User: The target is Protease I: MTTSLAHKRVAILATNGFEQSELFHPLNALKEANVKVDIISLEKGSIKGWDEDNWGESIKVDLTLQEAKSENYDALVLPGGLFNPDTLRTSNAAIAFIKDFFADEKQRPVAAVCHGPWLLIEAGIVKGRNLTSYPSIQTDLRNAGANWQDAQVLIDGQIITSRNPDDLPAFSEQIIKALSA

The starting nanobody, numbered sequentially along its chain, is: EVQLVESGGGLVQPGGSLRLSCAASGFNFSNYNMSWVRQAPGKGLEWVAVIGVFGRYIDYVDSVKGRFTISRDNAKKSLYLQMNSLRAEDTAVYYCARHYLYTLTEAEIGRAVRGQGTLVTVSS

The predicted pose of the binder on its target:
């Protein structure tokens, strides 16, 4: 059956310095599944990715956080990079948008990869959860009360986490599976 | 080191078939959309076909639809192009290319990481 996901909408929340593959892989995978995807960011225009040791490709912002309504989305994706989550974690609007996915009974998937789980820390929803991330932030997650594990992908209720670009096929496949449930 | 190595080109008569292969190494092959692009003698690069990261999205330039089939094997880090019902105008050097975007503009085609190419000649 190739039906069912064309009515689904996913938000990817990112700003400049997102790890390039960690935005584009889930974007491409979701589009392959006929899911509508919006890039949500701090400002109108474009955001620029990070490609290993330098700036990479840009992508157009579909909606700012001021325009976006979290209730319009069936899932949230949080790419990593360093500048991206480091900037977003200081934005009250970004953190409020993330918190909204945990504020109701819908159990909508929230997926974070690499350093993206810093944003889950700021949202205050990691205590007691089984999570993974880029290894360098495992102590941050443990100090926030998470049970950090070194795994390709972890699912804890609505939360999906992965470590790095090598994990992206598993990461993206689990997002699609969660949307199909 | 990022490498893309095309093979399978050759001389074939009109109406014939060829299967091109592209072997990838030095990068996370499964994380990229992959395309075939071609350059006919004296012409610029032309996008031919694209396949998505999971192989679920596939698209072709109109002139090859129904004749060419793109496929990938992520476990083998390989991209393929099955070319049937070949015509003289398909004569070109064929390159495989990796990219993030579904649709390549002319500028993006020129900047995409690609191999050395494999020559396909369709002639009597």
């Amino acid at each position: 059956m190739t039906t069912s996901l064309a009515h689904k909408r996913v938000a990817i929340l990112a700003t400049n310095g997102f790890e390039q593959s960690e935005l584009f892989h889930p974007l491409n995978a979701l589009k392959e599944a006929n899911v509508k995807v919006d890039i949500i960011s701090l400002e109108k225009g474009s955001i620029k990715g990070w490609d290993e040791d330098n700036w990479g490709e840009s992508i157009k912002v579909d909606l700012t956080l001021q325009e976006a309504k979290s209730e319009n989305y069936d899932a949230l994706v949080l790419p990593g990079g360093l500048f991206n989550p480091d900037t977003l974690r200081t934005s009250n609007a970004a953190i409020a948008f993330i918190k909204d996915f945990f504020a109701d009974e819908k159990q909508r998937p929230v997926a974070a990869v690499c350093h993206g789980p810093w944003l889950l820390i700021e949202a205050g929803i990691v205590k007691g959860r089984n999570l993974t991330s880029y290894p360098s932030i495992q102590t941050d997650l443990r100090n926030a009360g998470a049970n950090w594990q070194d795994a390709q992908v972890l699912i804890d209720g609505q939360i999906i986490t992965s470590r790095n670009p090598d994990d992206l096929p598993a990461f993206s496949e689990q997002i699609i599976k969660a949307l199909s449930a | 080191e990022v490498q893309l190595v095309e093979s399978g080109g050759g001389l074939v008569q009109p109406g014939g078939s060829l299967r091109l292969s592209c072997a990838a190494s030095g990068f996370n092959f499964s994380n990229y959309n992959m395309s075939w692009v071609r350059q006919a003698p004296g012409k610029g690069l032309e996008w031919v076909a694209v396949i998505g990261v999971f192989g679920r999205y596939i698209d072709y330039v109109d002139s090859v639809k129904g004749r060419f089939t793109i496929s990938r094997d992520n476990a083998k880090k390989s991209l393929y192009l099955q070319m049937n019902s070949l015509r003289a105008e398909d004569t070109a050097v064929y390159y495989c290319a990796r990219h993030y975007l579904y649709t390549l503009t002319e500028a993006e085609i020129g900047r995409a990481v690609r191999g050395q190419g494999t020559l396909v000649t369709v002639s009597s």

Model: All structures and outcomes here are computed predictions, plausible but unverified by measurement.

User: Do leucine in place of the binder's Asn33 and methionine in place of its Tyr57 give the target a stronger partner?

Model: Yes, a stronger partner is predicted. In CDR1, Leu33 rests against the target's Asn28, which Asn33 only grazed. In CDR2, Met57 still lies against target Glu32 but loses the backbone hydrogen bond to it. The binder also loses Arg56's salt bridge to target Glu173 and Tyr102's packing. Leucine's closer fit may outweigh these losses, though neither swap is tested alone. This candidate becomes the incumbent, the design that further swaps build on.

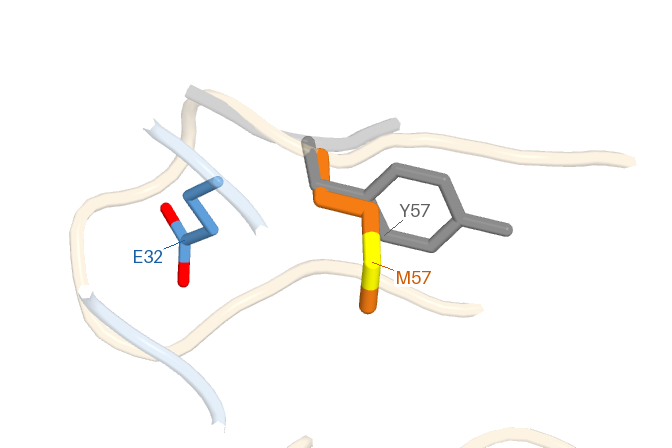
Methionine in place of Tyr57 beside target Glu32, with the old side chain gray, the new one orange and the target blue. These views use one predicted model apiece and draw its polar contacts as dashes; some don't hold up in repeat predictions, and the text doesn't count them.

User: Could serine in place of Phe54 weaken the interaction?

Model: Yes, it likely weakens it greatly. Phe54, in CDR2, nestles among the target's helical residues His25, Ala29, Pro169 and Ser172. With serine, the binder cannot be placed reliably, probably because a small polar group cannot fill the ring's space.

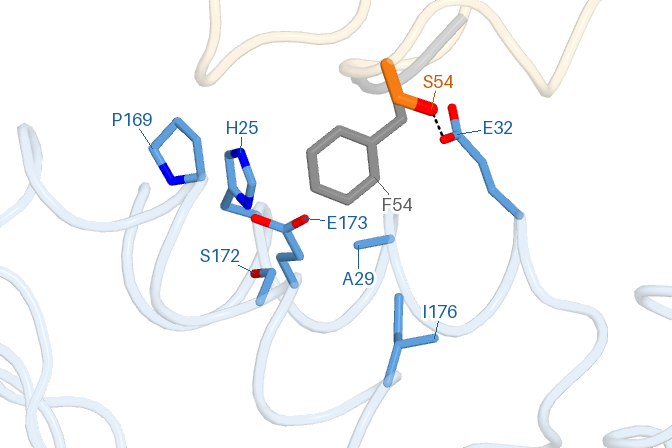
Serine in place of Phe54, with target His25, Ala29, Pro169 and Ser172.

User: Do phenylalanine in place of Asn31 and histidine in place of Gly52 make a better binder?

Model: No, a far worse one is predicted, with no dependable binding arrangement. Asn31 touches target Ser21, His25 and Leu168 and hydrogen-bonds to the backbone of Pro165, while Gly52 just brushes target Glu32. Either new ring could crowd the interface, and phenylalanine cannot supply that hydrogen bond.

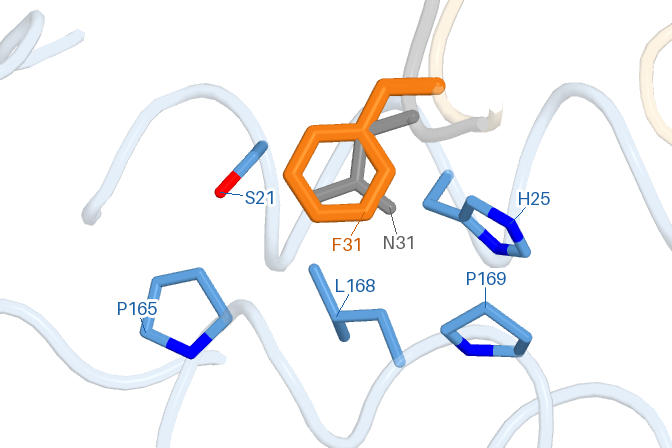
Phenylalanine in place of Asn31, with target Ser21, His25, Pro165 and Leu168.

User: Do tyrosine in place of Phe54 and arginine in place of Tyr100 leave binding unchanged?

Model: No, predicted binding drops sharply. Tyr54 adds hydrogen bonds to the target backbone at Pro169 and Glu173 but leaves Ser172. In CDR3, Arg100 gains a salt bridge to target Glu57 and a hydrogen bond to Ser58's backbone, giving up tyrosine's contact with Gln20 and Ser21. The new polar bonds may not repay the lost packing and the cost of shedding water.

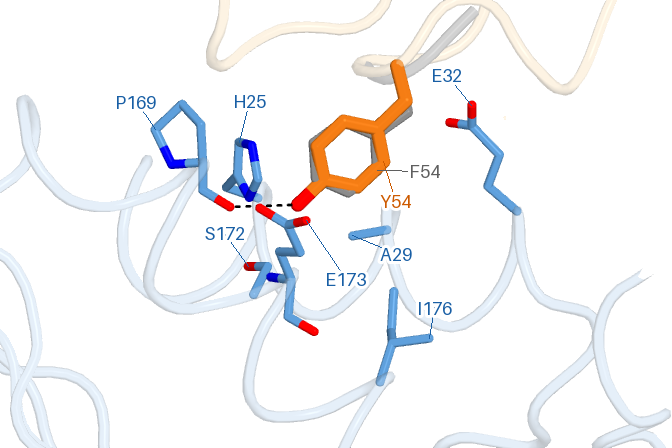
Tyrosine in place of Phe54, with target His25, Pro169, Ser172 and Glu173.

User: Gain, loss or no change from leucine in place of Val53 and leucine in place of Ala112?

Model: A predicted loss. Leu53 keeps valine's contacts with target His25, Asn28, Ala29 and Glu32. However, the binder's Phe54 comes away from target His25 and Pro169, and its Asn31 from target Ser21. Position 112, in CDR3, makes no lasting contact either way, so bulk at 53 is the likelier cause.

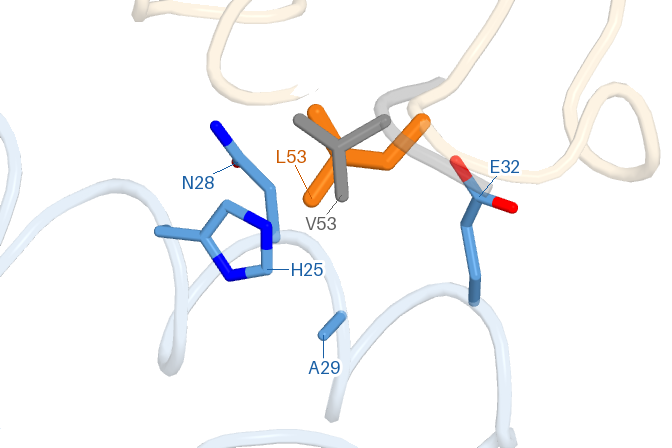
Leucine in place of Val53, with target His25, Asn28, Ala29 and Glu32.

User: Do lysine in place of Phe54 and lysine in place of Tyr100 give the target a stronger partner than the incumbent?

Model: No, a much weaker one is expected, and its position on the target is uncertain. The binder loses the ring against target His25 and Pro169 and the ring against Gln20, Ser21 and Phe24. Flexible, charged chains are presumably poor substitutes for those flat surfaces.

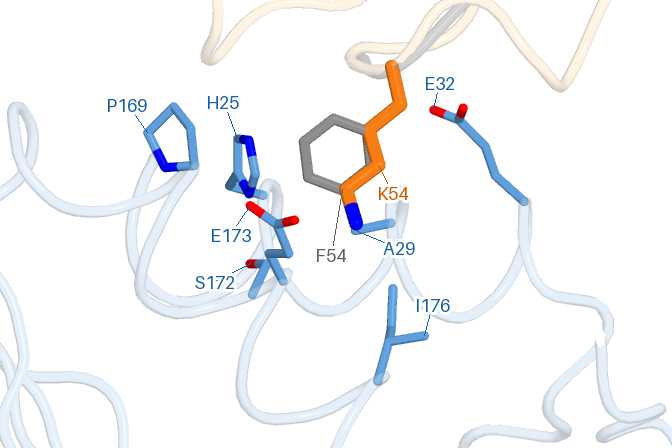
Lysine in place of Phe54, laid onto the incumbent's pose, with target His25, Ala29 and Pro169.

User: Could phenylalanine in place of Tyr102 weaken the interaction?

Model: Unlikely; predicted binding stays similar. Neither ring holds a steady target contact from this CDR3 position, so the hydroxyl seems to matter little in this design. The incumbent keeps tyrosine.

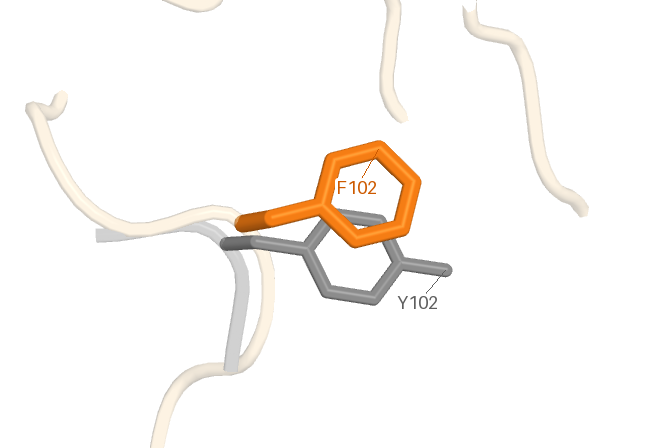
Phenylalanine in place of Tyr102, with no target residue near enough to draw.

User: Do serine in place of Gly52 and proline in place of Gly55 make a better binder?

Model: No, a far worse one is predicted, without a trustworthy fit. Both glycines only skim target Glu32, but they flank the binder's Val53 and Phe54, whose backbones hydrogen-bond to it. Glycine allows tight turns, so either swap may distort this loop.

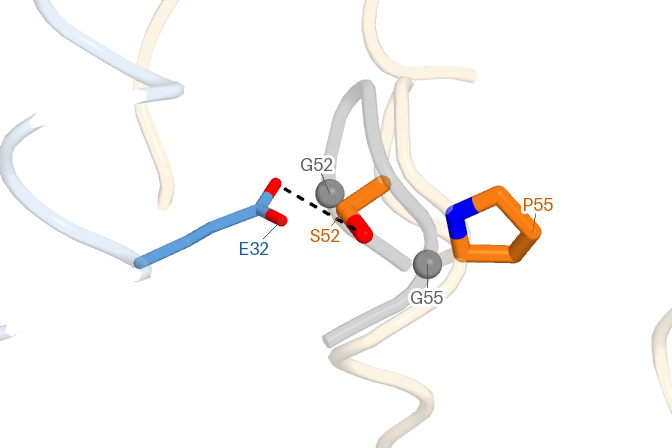
Serine in place of Gly52 and proline in place of Gly55, with target Glu32.

User: Does methionine in place of Val53 leave binding unchanged?

Model: No, computed binding falls steeply. Met53 keeps valine's contacts, but as with leucine, Phe54 loses target His25 and Pro169 and leans on Glu32. The binder's Asn31 gains a hydrogen bond to target His25 but loses Ser21. This lone swap suggests that a longer side chain at 53 displaces its neighbours.

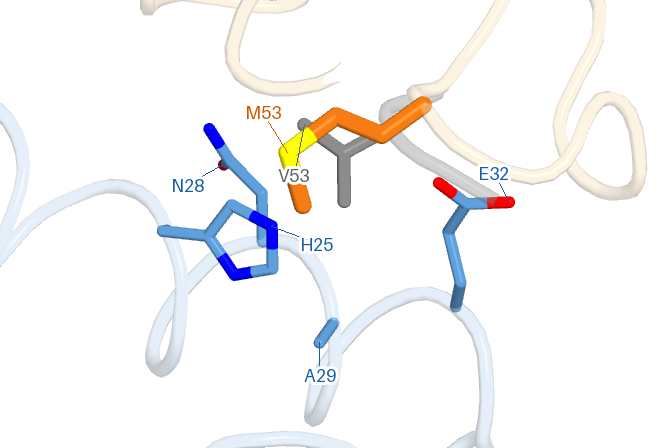
Methionine in place of Val53, with target His25, Asn28, Ala29 and Glu32.

User: Gain, loss or no change from phenylalanine in place of Leu101?

Model: A predicted gain. Leu101, in CDR3, touches only target Phe24, whereas Phe101 also reaches target Glu57. The binder's Tyr102 settles back against target Asn28 and Lys31. The broader ring probably covers more surface and steadies the loop. This candidate is the new incumbent.

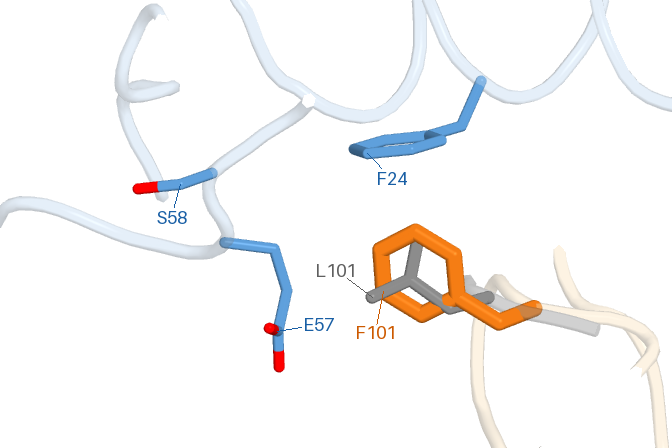
Phenylalanine in place of Leu101, with target Phe24, Glu57 and Ser58.

User: Do isoleucine in place of Val53 and phenylalanine in place of Tyr102 give the target a stronger partner?

Model: No, a weaker one is predicted. Ile53 loses target Ala29, and Phe54 trades target His25, Pro169 and Ser172 for Glu32 and Ile176. Phe102 keeps neither tyrosine's packing nor its hydrogen bond to target Glu32. The shift at Phe54 again suggests crowding from position 53, though both swaps may contribute.

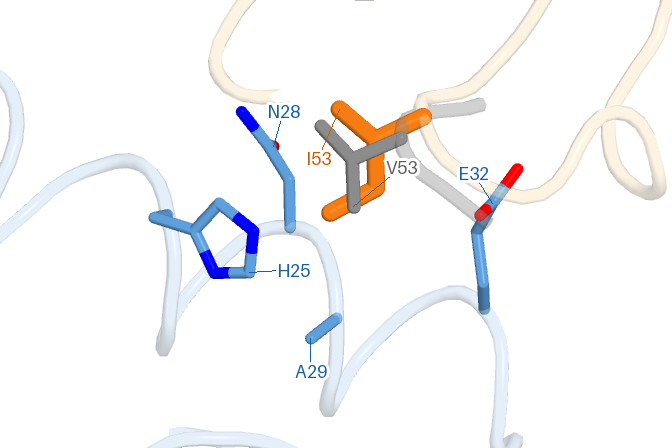
Isoleucine in place of Val53, with target His25, Asn28, Ala29 and Glu32.

User: Could phenylalanine in place of Tyr102, together with leucine in place of Ala112, weaken the interaction?

Model: Unlikely; the pair is expected to strengthen it. Phe102 stays against target Asn28 and Lys31 and now rests on Glu32 instead of hydrogen-bonding to it. Leu112 has no stable target contact, so any effect is presumably indirect. The contacts do not clearly explain the gain, and both swaps pass into the incumbent.

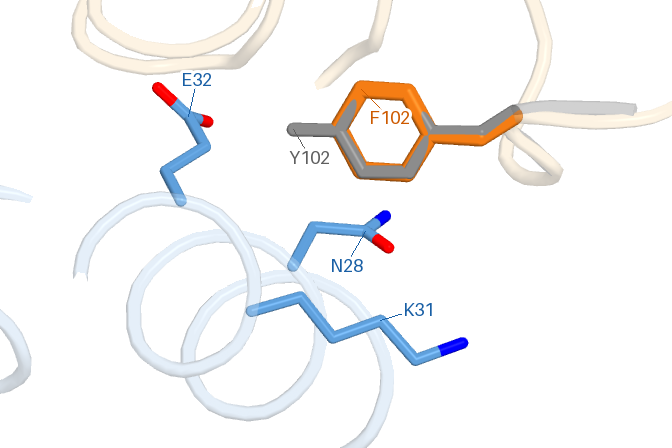
Phenylalanine in place of Tyr102, with target Asn28, Lys31 and Glu32.

User: Does asparagine in place of Phe102 make a better binder?

Model: No, a much worse one is predicted. Asn102 loses the ring's contacts with target Asn28, Lys31 and Glu32, and the binder's Gly55 loses its backbone hydrogen bond to Glu32. A short polar side chain seems a poor match for this stretch of helix.

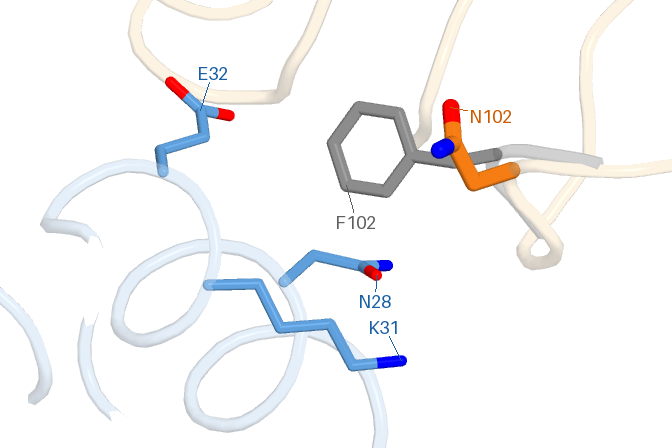
Asparagine in place of Phe102, with target Asn28, Lys31 and Glu32.

User: Does isoleucine in place of Gly52 leave binding unchanged?

Model: No, modelled binding goes down. Ile52 gains packing against target Asn28 and Glu32, and the binder's Arg111 forms a salt bridge with target Glu57. But Val53 loses its backbone hydrogen bond to Glu32, and Phe102 leaves target Asn28 and Lys31. The added side chain appears to take room its neighbours need.

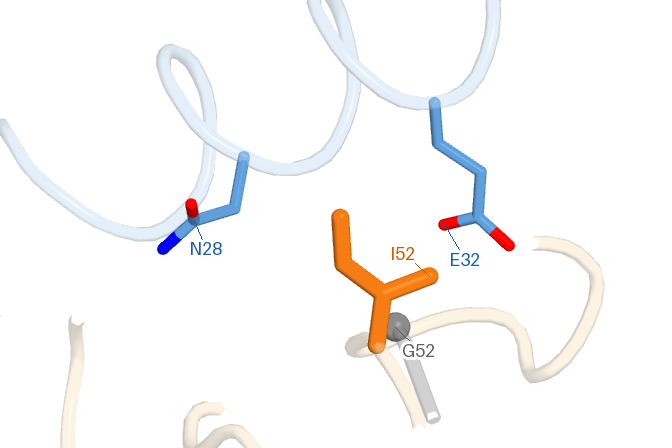
Isoleucine in place of Gly52, with target Asn28 and Glu32.

User: Gain, loss or no change from histidine in place of Phe101 and tryptophan in place of Phe102?

Model: Essentially no predicted change, so the incumbent stays. His101 keeps target Phe24 and exchanges contact with Glu57 for a hydrogen bond to Ser58's backbone. Trp102 holds none of phenylalanine's contacts. The swaps may offset each other, but the contacts do not explain why this loss is tolerated when asparagine's is not.

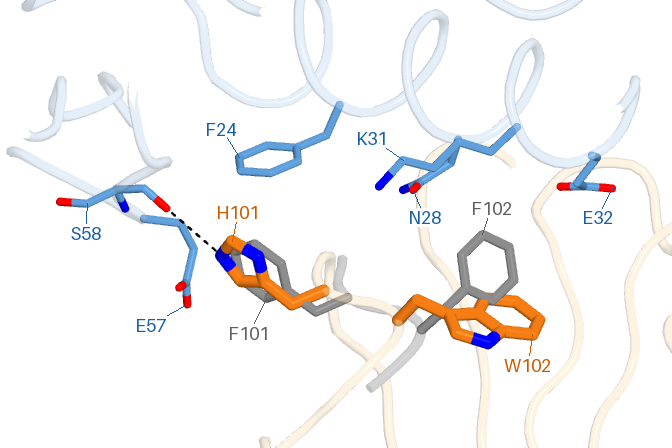
Histidine in place of Phe101 and tryptophan in place of Phe102, with target Phe24, Asn28, Lys31, Glu32, Glu57 and Ser58.

User: Do glutamine in place of Leu33 and histidine in place of Gly52 give the target a stronger partner?

Model: No, a far weaker one is predicted. Gln33 still touches target Asn28, and His52 presses against target Glu32. Val53 loses its backbone bond to Glu32 and Phe101 leaves target Phe24, although Met57 gains a backbone bond to Glu32 and Arg111 pairs with target Glu57. The resemblance to Ile52 suggests crowding at 52, without clearing glutamine.

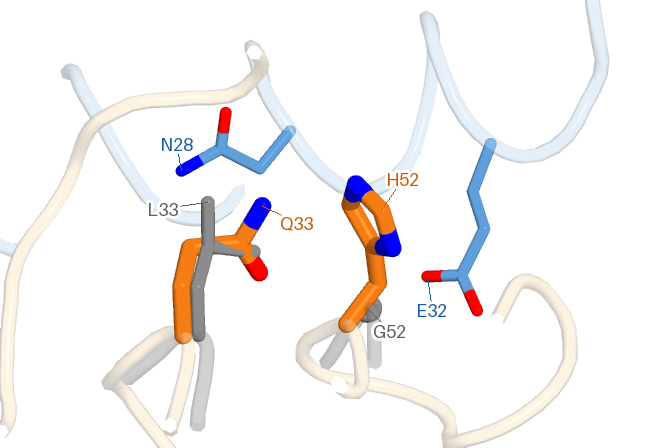
Glutamine in place of Leu33 and histidine in place of Gly52, with target Asn28 and Glu32.

User: Which candidate ranks best overall?

Model: The one carrying Leu33, Met57, Phe101, Phe102 and Leu112. It is predicted to bind far better than the start, with a confidently modelled interface: EVQLVESGGGLVQPGGSLRLSCAASGFNFSNYLMSWVRQAPGKGLEWVAVIGVFGRMIDYVDSVKGRFTISRDNAKKSLYLQMNSLRAEDTAVYYCARHYFFTLTEAEIGRLVRGQGTLVTVSS

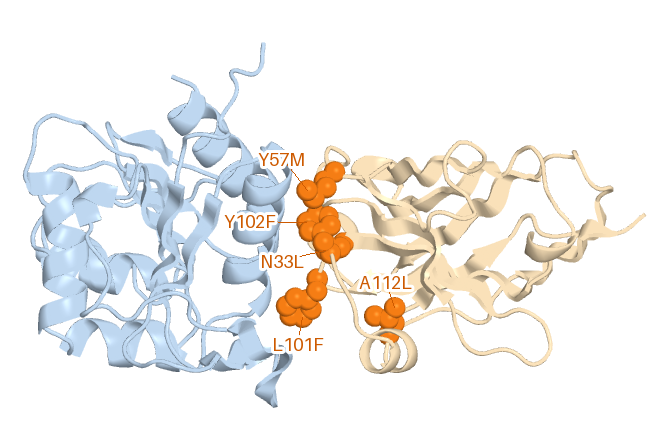
The whole final complex, with the target pale blue, the binder pale orange and the side chains that differ from the start as orange spheres.

User: What does this target want from a binder?

Model: The predictions favor aromatic rings against its helices and a compact CDR2 whose backbone, from 53 to 56, hydrogen-bonds to target Glu32. In that loop they favor glycine at 52, nothing larger than valine at 53, and phenylalanine at 54, between target His25, Ala29 and Pro169. In CDR3 they favor Phe101 on target Phe24 and Glu57, and an aromatic residue at 102 near target Asn28 and Lys31.

The binder's Asn31, Leu33, Gly55, Met57 and Tyr100 also line the interface, but they change only in paired swaps, so their individual needs are less certain. Its own Asn28, never varied, hydrogen-bonds to target Asp166.

The predictions disfavor added bulk at 52 or 53, small polar residues at 54 or 102 and, more tentatively, proline at 55 or positive charges at 54 and 100. An extra salt bridge or hydrogen bond appears to be a poor trade when it disturbs the ring packing or the backbone's hold on target Glu32.